The target is a DUF7079 domain-containing protein from Pseudomonadota.

Target sequence: MRSVDTNRLKIWQALSSLFLDTEIDPLTYDAIARAIRESGYSQEEVQRILWNEVFPVLQANLKCVAGEWAGWSDAWLVENLRVVDEPQSRHPRGLVAREIGKCWQNIIRALGKTDTVAGQ

Starting nanobody, numbered sequentially along the chain rather than by an antibody scheme: QVQLQESGGGLVQAGGSLRLSCAASGSTVSKGITTWYRQAPGKQREWVATMLTNGDPVYASSVEGRFTLSRDNAKNTVYLQMNSLKPEDTAVYYCNLDRGRKEYWGQGTQVTVSS

The two are predicted to dock like this:
């Protein structure tokens, strides 16, 4: 019997926005950062989810001529993604991996923004 | 015209059981993915369980072992058997059918679990 943590499904949804065949709105990084804060997962756990669970499946959308640009349903993500709870020692290589790595850095910066309050 | 009709909701005491039905017309449930969601007042809609096209179920961890999906293709209906109900299961339950580029929603059925 297969189950998925609801907060992990929310993280899958948030991270999936990085793989849409459209330009990423700068506010998208803020929305992903908020989803991470609300999920109870650490930054390190979400990074593993990105590279182990989301990237292997969704990278193909950024390689297609006419990829998805409106988003994936919960049902689609549940059908196509799998939980992978093991560390991955190798980083993916290639143009898509490099672009996703840049997006991840923007998410990290967005996570830091809410720690900078008046006086900074 | 695709229509989804949820039924089977009601008032039940904690520990009780209910079976929800999602009957479809105008589209075949076995050719799409059926998902149950729930929404309590003042809360975000929450994913509960998904029946994949091949008939395999996937559950939210919070309902695993208590809720069971099944499908009757002849009746074009997906069921959610809810056992060991808790007050926190109180919500409006919605059925969603995903046929690729188009999602269809039912109007919901109220489940109330009293202590």

All structures and binding effects described here are computed, and none has been measured.

## Variant 1

Glu103→Asp scores level with the starting design. In the binder's CDR3, Glu103 only grazes target Ser73, and the shorter aspartate has no steady contact at all. That marginal touch appears to contribute little. The starting design remains the running best.

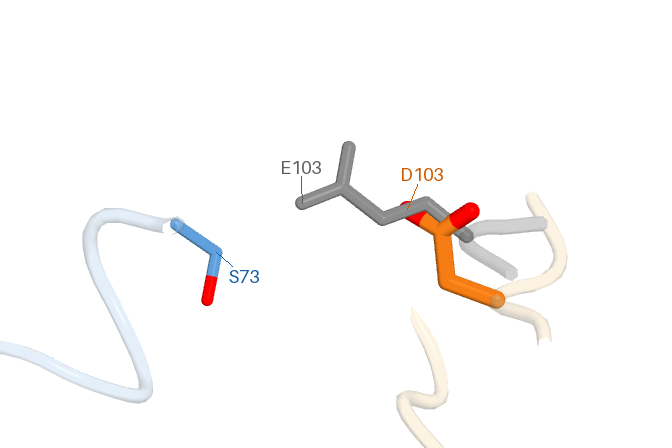
Glu103→Asp near target Ser73, with the old side chain in gray, the new one in orange and target residues in blue. In every panel, a dashed line is a polar contact in that particular model; the text counts only contacts that most of the models share.

## Variant 2

Val58→Pro + Tyr59→Phe + Arg101→Lys is a large predicted loss, with no reliable binding pose. In the running best, CDR2 Val58 rests on target Arg2 and Val78, while Tyr59 lies against Met1 and forms backbone hydrogen bonds with Arg2 and Val4. CDR3 Arg101 has no steady partner. Proline could distort this strand-like pairing, though the mutations are not tested separately.

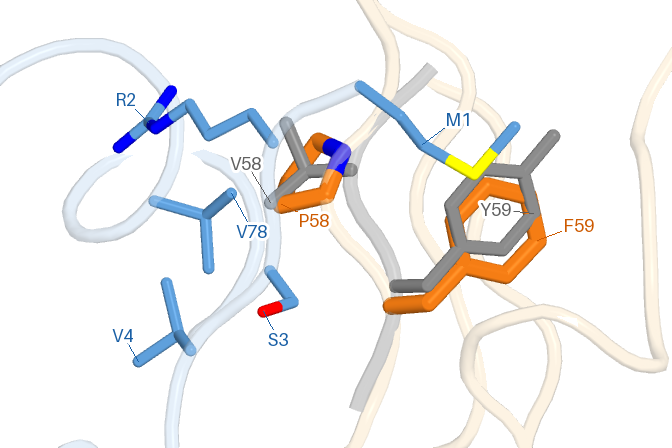
Val58→Pro and Tyr59→Phe laid onto the earlier pose, with target Met1 to Val4 and Val78.

## Variant 3

Thr50→Phe + Leu52→Ile + Asp98→Thr scores far below the running best and cannot be placed confidently. It alters CDR2 Thr50, which sits against target Ala75; CDR2 Leu52, which leans on Glu79; and CDR3 Asp98, which hydrogen bonds to Ser73. A phenyl ring may crowd the target helix, but any of these changes could be responsible.

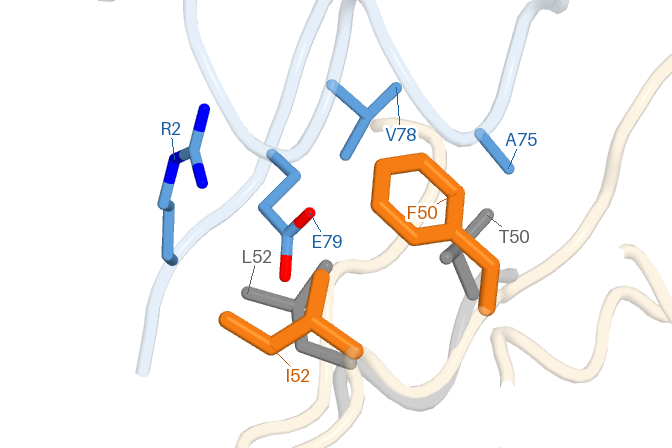
Leu52→Ile and Thr50→Phe laid onto the earlier pose, with target Arg2, Ala75, Val78 and Glu79.

## Variant 4

Asp98→Tyr is predicted to destabilize the complex severely, leaving no dependable pose. This mutation alone replaces the carboxylate that hydrogen bonds to target Ser73. Tyrosine can also hydrogen bond, but its hydroxyl sits beyond a bulky, rigid ring and probably cannot take up the same position.

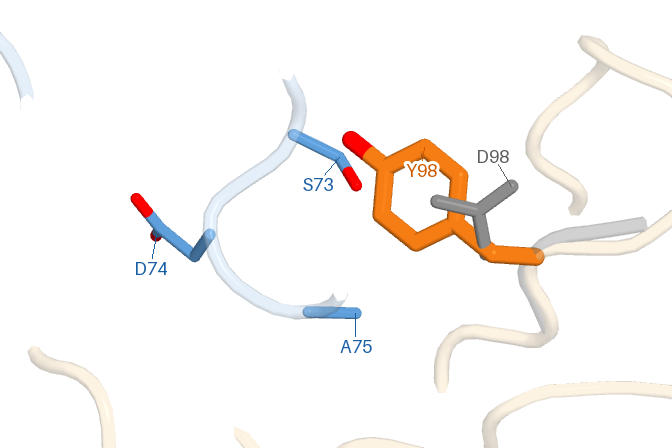
Asp98→Tyr laid onto the earlier pose, with target Ser73, Asp74 and Ala75.

## Variant 5

Ile33→Met + Asp98→Val + Glu103→His gives a predicted loss. In CDR1, Met33 keeps isoleucine's contacts with target Ala75 and Glu79 and also reaches Trp76. His103 settles against target Ser73, and binder Arg101 gains a salt bridge to target Glu68.

Against these additions, Val98 only brushes Ser73, and framework Ser61 loses its hydrogen bond to the backbone of target Asp5. The lost hydrogen bonds may outweigh the extra contacts, though no single mutation can be blamed.

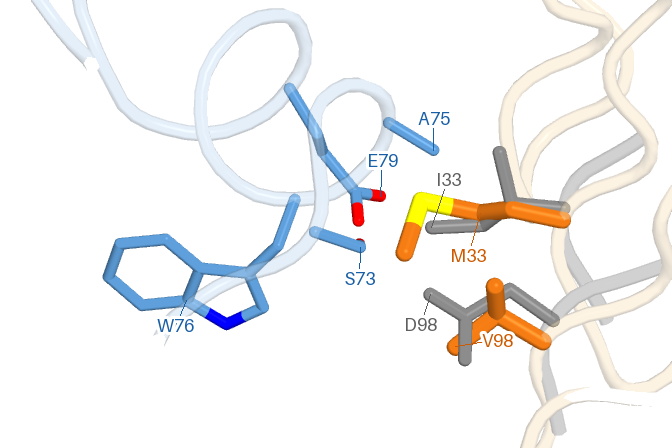
Ile33→Met and Asp98→Val with target Ser73, Ala75, Trp76 and Glu79.

## Variant 6

Ile33→Arg scores far below the running best, and its pose is uncertain. The binder's Ile33 lies against target Ala75 and Glu79. Arginine might seem a natural partner for that glutamate, but its long side chain may not fit so close to the helix.

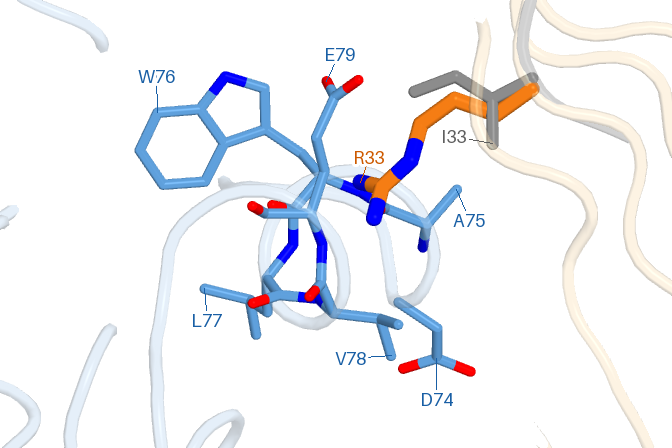
Ile33→Arg laid onto the earlier pose, with target Asp74 through Glu79.

## Variant 7

With Ile33→Phe, the predicted loss is large, and no trustworthy pose emerges. Phenylalanine keeps the hydrophobic character of the residue facing target Ala75 and Glu79 but adds a broad ring. Together with the arginine result, this suggests that room is limited here, whatever the charge.

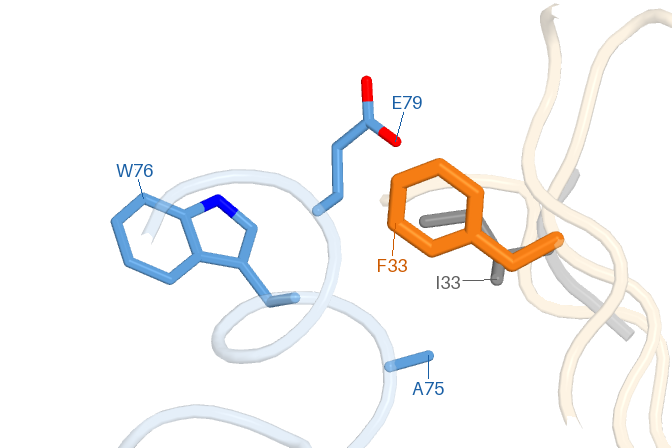
Ile33→Phe with target Ala75, Trp76 and Glu79.

## Variant 8

Val58→Ile + Asp98→Arg + Arg101→Met is predicted to destabilize the complex greatly, and the binder finds no convincing placement. The mutations enlarge the side chain against target Arg2 and Val78, reverse the charge facing Ser73, and neutralize the unpaired Arg101. Arginine cannot accept a hydrogen bond as aspartate does, making position 98 a plausible but unproven cause.

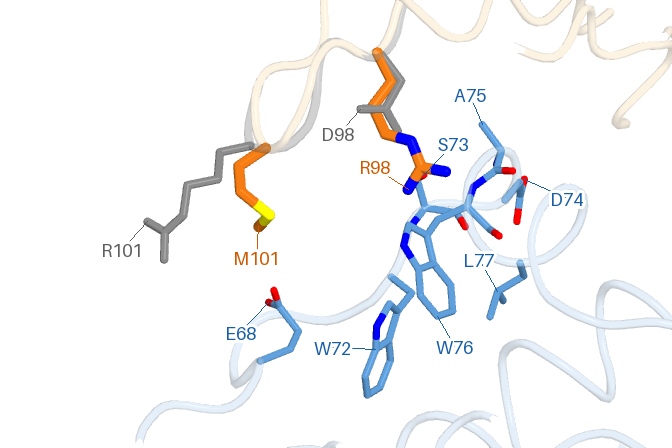
Arg101→Met and Asp98→Arg laid onto the earlier pose, with target Glu68 and Trp72 through Leu77.

## Variant 9

Leu52→Met scores below the running best. Both side chains rest against target Glu79, so the contacts do not explain the drop. Branched leucine may fit that surface better than the more flexible methionine.

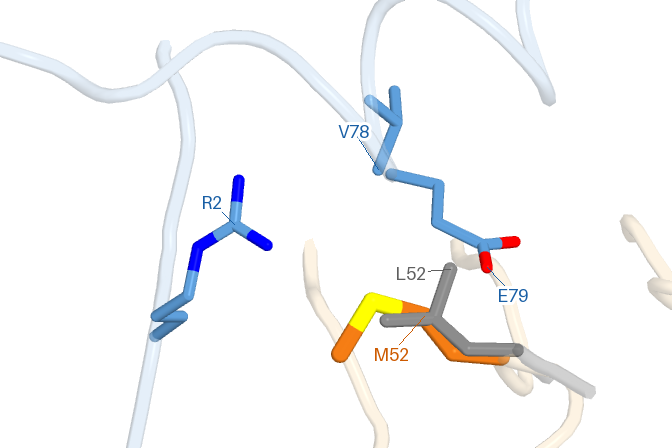
Leu52→Met with target Arg2, Val78 and Glu79.

## Variant 10

Thr35→Asp + Asp98→Asn + Arg101→Tyr brings a large predicted loss and no reliable pose. CDR1 Thr35 lightly touches target Ala75, so aspartate would put a charge near that methyl group and the acidic Asp74. Asn98 removes the charge from the binder's partner for Ser73, while Tyr101 replaces a residue with no steady contact. Their separate effects are unknown.

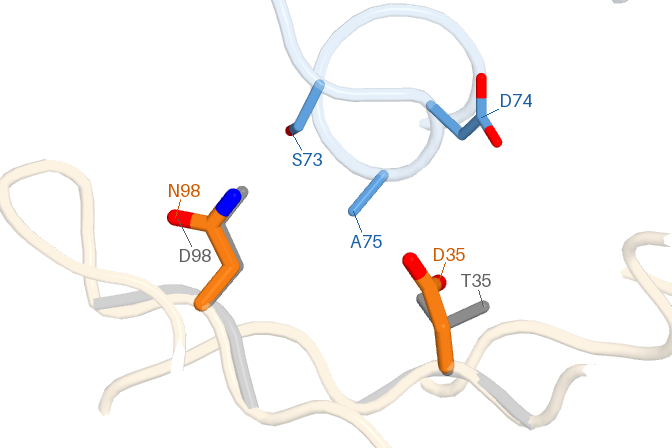
Asp98→Asn and Thr35→Asp laid onto the earlier pose, with target Ser73, Asp74 and Ala75.

## Variant 11

Pro57→Asp leaves the score essentially unchanged. CDR2 Pro57 skims target Arg2, and aspartate skims both Met1 and Arg2 without forming a salt bridge. The position seems too peripheral for the new charge to matter, and the mutation is not kept.

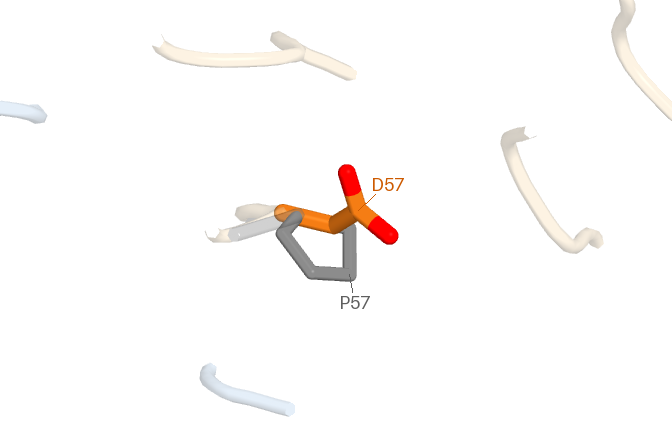
Pro57→Asp, with no target residue close enough to be drawn.

## Variant 12

Ile33→Val + Thr53→Ile + Val58→Met falls far below the running best, with no confidently modelled complex. Val33 trims the side chain against target Ala75 and Glu79, Ile53 removes a CDR2 hydroxyl at the edge of Glu79, and Met58 lengthens the residue against Arg2 and Val78. Every variant altering Val58 has fared badly, but always alongside other mutations.

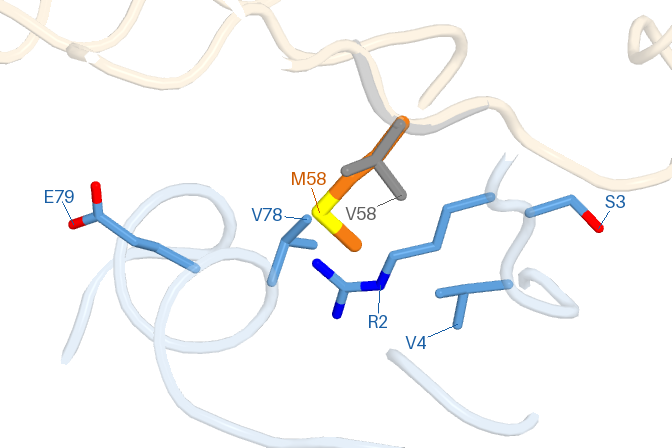
Val58→Met laid onto the earlier pose, with target Arg2 to Val4, Val78 and Glu79.

## Variant 13

Thr53→Ser + Asn54→Ser + Arg99→Ile is a predicted gain. Where Thr53 only grazed target Glu79, Ser53 hydrogen bonds to it through both backbone and side chain. Binder positions 54 and 99 have no steady target contact before or after, but Arg101 gains a salt bridge to target Glu68.

These polar contacts suit the acidic surface and may explain the gain, although the same salt bridge appeared in the lower-scoring variant 5. No mutation is isolated, and all three are carried into the new running best.

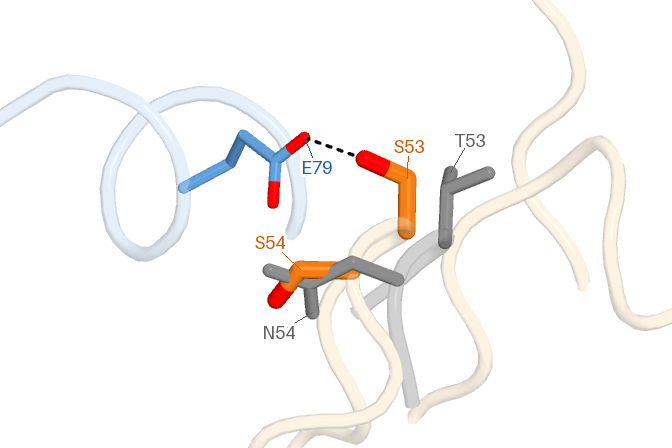
Thr53→Ser and Asn54→Ser with target Glu79.

## Variant 14

Asp98→Phe scores far below the new running best and yields no dependable pose. The phenyl ring adds bulk and offers nothing to replace aspartate's hydrogen bond with target Ser73. Either feature could account for the result.

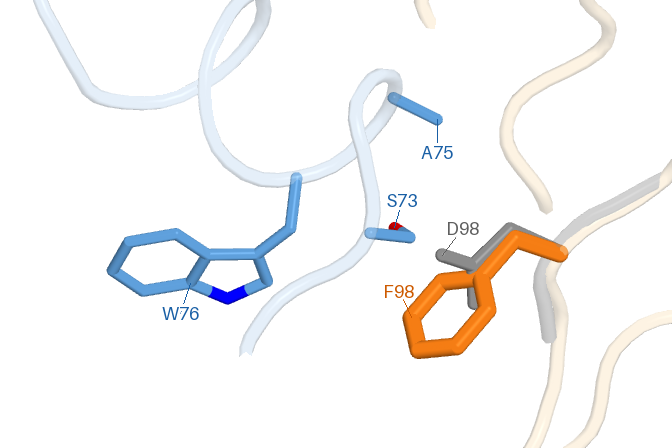
Asp98→Phe laid onto the earlier pose, with target Ser73, Ala75 and Trp76.

## Variant 15

Asp98→Tyr, now made on the updated running best, is again a large predicted loss with an uncertain pose. The mutations from variant 13 do not rescue it. With or without a hydroxyl, an aromatic ring seems a poor substitute for the carboxylate facing target Ser73.

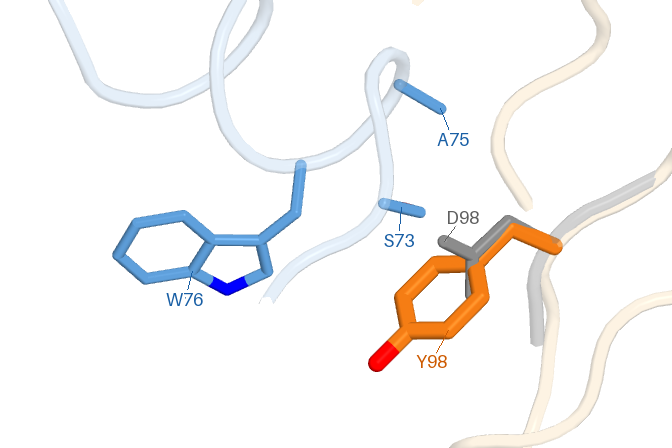
Asp98→Tyr laid onto the earlier pose, with target Ser73, Ala75 and Trp76.

## Variant 16

Asp98→Glu is predicted to stabilize the complex. Glutamate retains both the negative charge and the hydrogen bond to target Ser73, and it is the only replacement tried here that keeps the carboxylate. The contact is the same, but an extra methylene may let it form with less strain. Glu98 joins the running best.

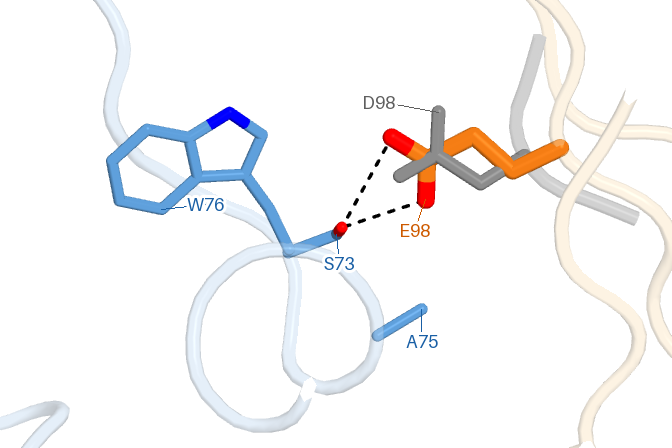
Asp98→Glu with target Ser73, Ala75 and Trp76.

## Variant 17

For Leu52→Asp, the score is far below the running best, and no credible pose remains. Leucine offers a nonpolar surface to target Glu79. Aspartate shrinks that surface and places a negative charge beside another, so lost packing and repulsion are both likely contributors.

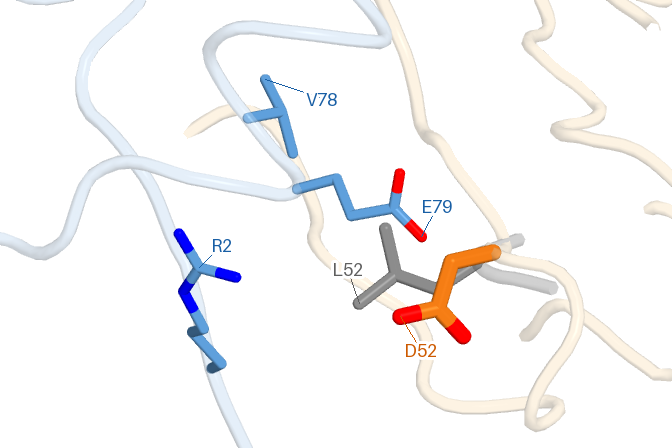
Leu52→Asp laid onto the earlier pose, with target Arg2, Val78 and Glu79.

## Variant 18

Ile33→Asn scores above the running best. By this stage the binder's Ile33 rests only on target Ala75, and asparagine keeps that contact. Elsewhere, framework Trp47 gains a contact with target Thr6. A compact polar residue may suit this spot near the acidic helix and let the binder settle differently, though no new hydrogen bond accounts for the gain. Asn33 is carried forward.

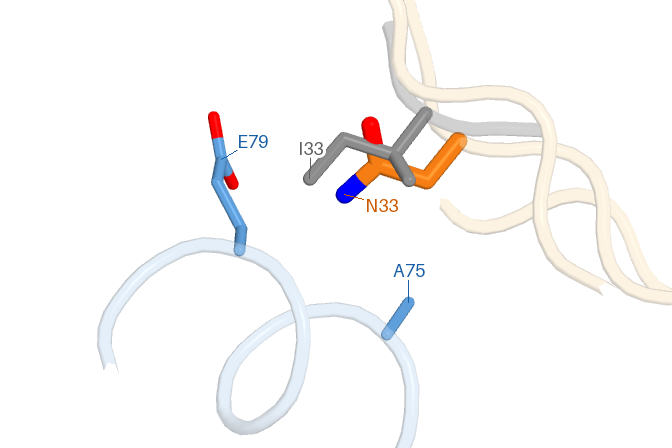
Ile33→Asn with target Ala75 and Glu79.

## Variant 19

Tyr59→Ser scores about the same as the running best. Serine preserves the contact with target Met1 and the backbone hydrogen bonds to Arg2 and Val4. Binder Pro57 now lies against Met1, while Glu64 loses touch with it. The pairing evidently depends on the main chain more than the aromatic ring. Tyr59 is retained.

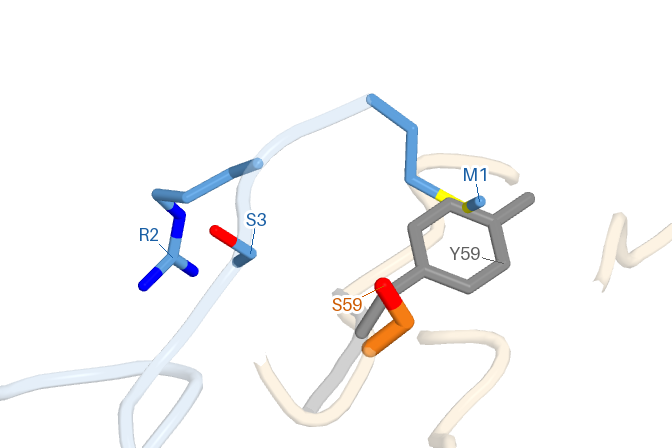
Tyr59→Ser with target Met1, Arg2 and Ser3.

## The final design

The best design overall is variant 18, carrying Ile33→Asn + Thr53→Ser + Asn54→Ser + Asp98→Glu + Arg99→Ile. It scores far above the starting nanobody, and its interface is predicted with confidence.

Final sequence: QVQLQESGGGLVQAGGSLRLSCAASGSTVSKGNTTWYRQAPGKQREWVATMLSSGDPVYASSVEGRFTLSRDNAKNTVYLQMNSLKPEDTAVYYCNLEIGRKEYWGQGTQVTVSS

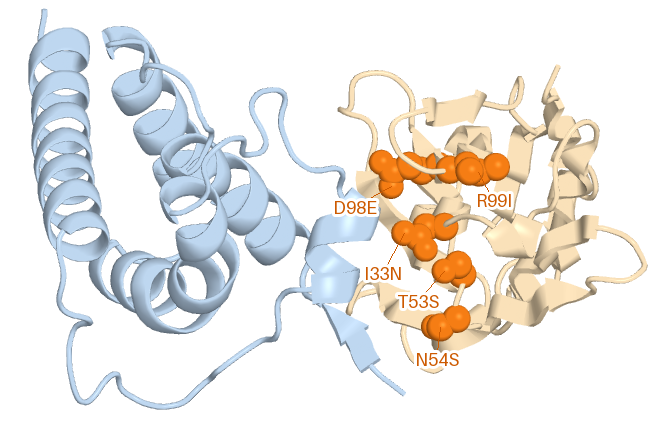
The whole final complex, with the target in pale blue, the binder in pale orange and side chains that differ from the start as orange spheres.

## What the predictions favor

Along the target's N-terminal segment, the predictions favor backbone pairing: binder Tyr59 with target Arg2 and Val4, and binder Ser61 with Val4, plus a hydrogen bond to the backbone of Asp5. Position 59 tolerates serine, and binder Glu64 rests on target Met1 and Ser3. Nonpolar packing comes from binder Trp47, against target Val4, Thr6, Leu9 and Val78, and from binder Val58, against Arg2 and Val78.

On the helix spanning target Asp74 to Glu79, binder Tyr37 hydrogen bonds to Asp74, and Thr50 fits against Ala75 and Val78. Like Trp47 and Val58, these residues are never mutated alone, so their importance is inferred from the model. Binder position 33 does best with compact, polar asparagine against Ala75, and position 52 with leucine against Glu79. The hydrogen bonds from binder Ser53 to Glu79 do not persist in the final model, so they are a less certain guide.

In CDR3, the predictions favor a carboxylate at position 98, preferably glutamate, to hydrogen bond with target Ser73. Binder Arg101 supplies a complementary charge for target Glu68. The changes to avoid are aromatic rings at 98, bulky arginine or phenylalanine at 33, and aspartate or, less severely, methionine at 52.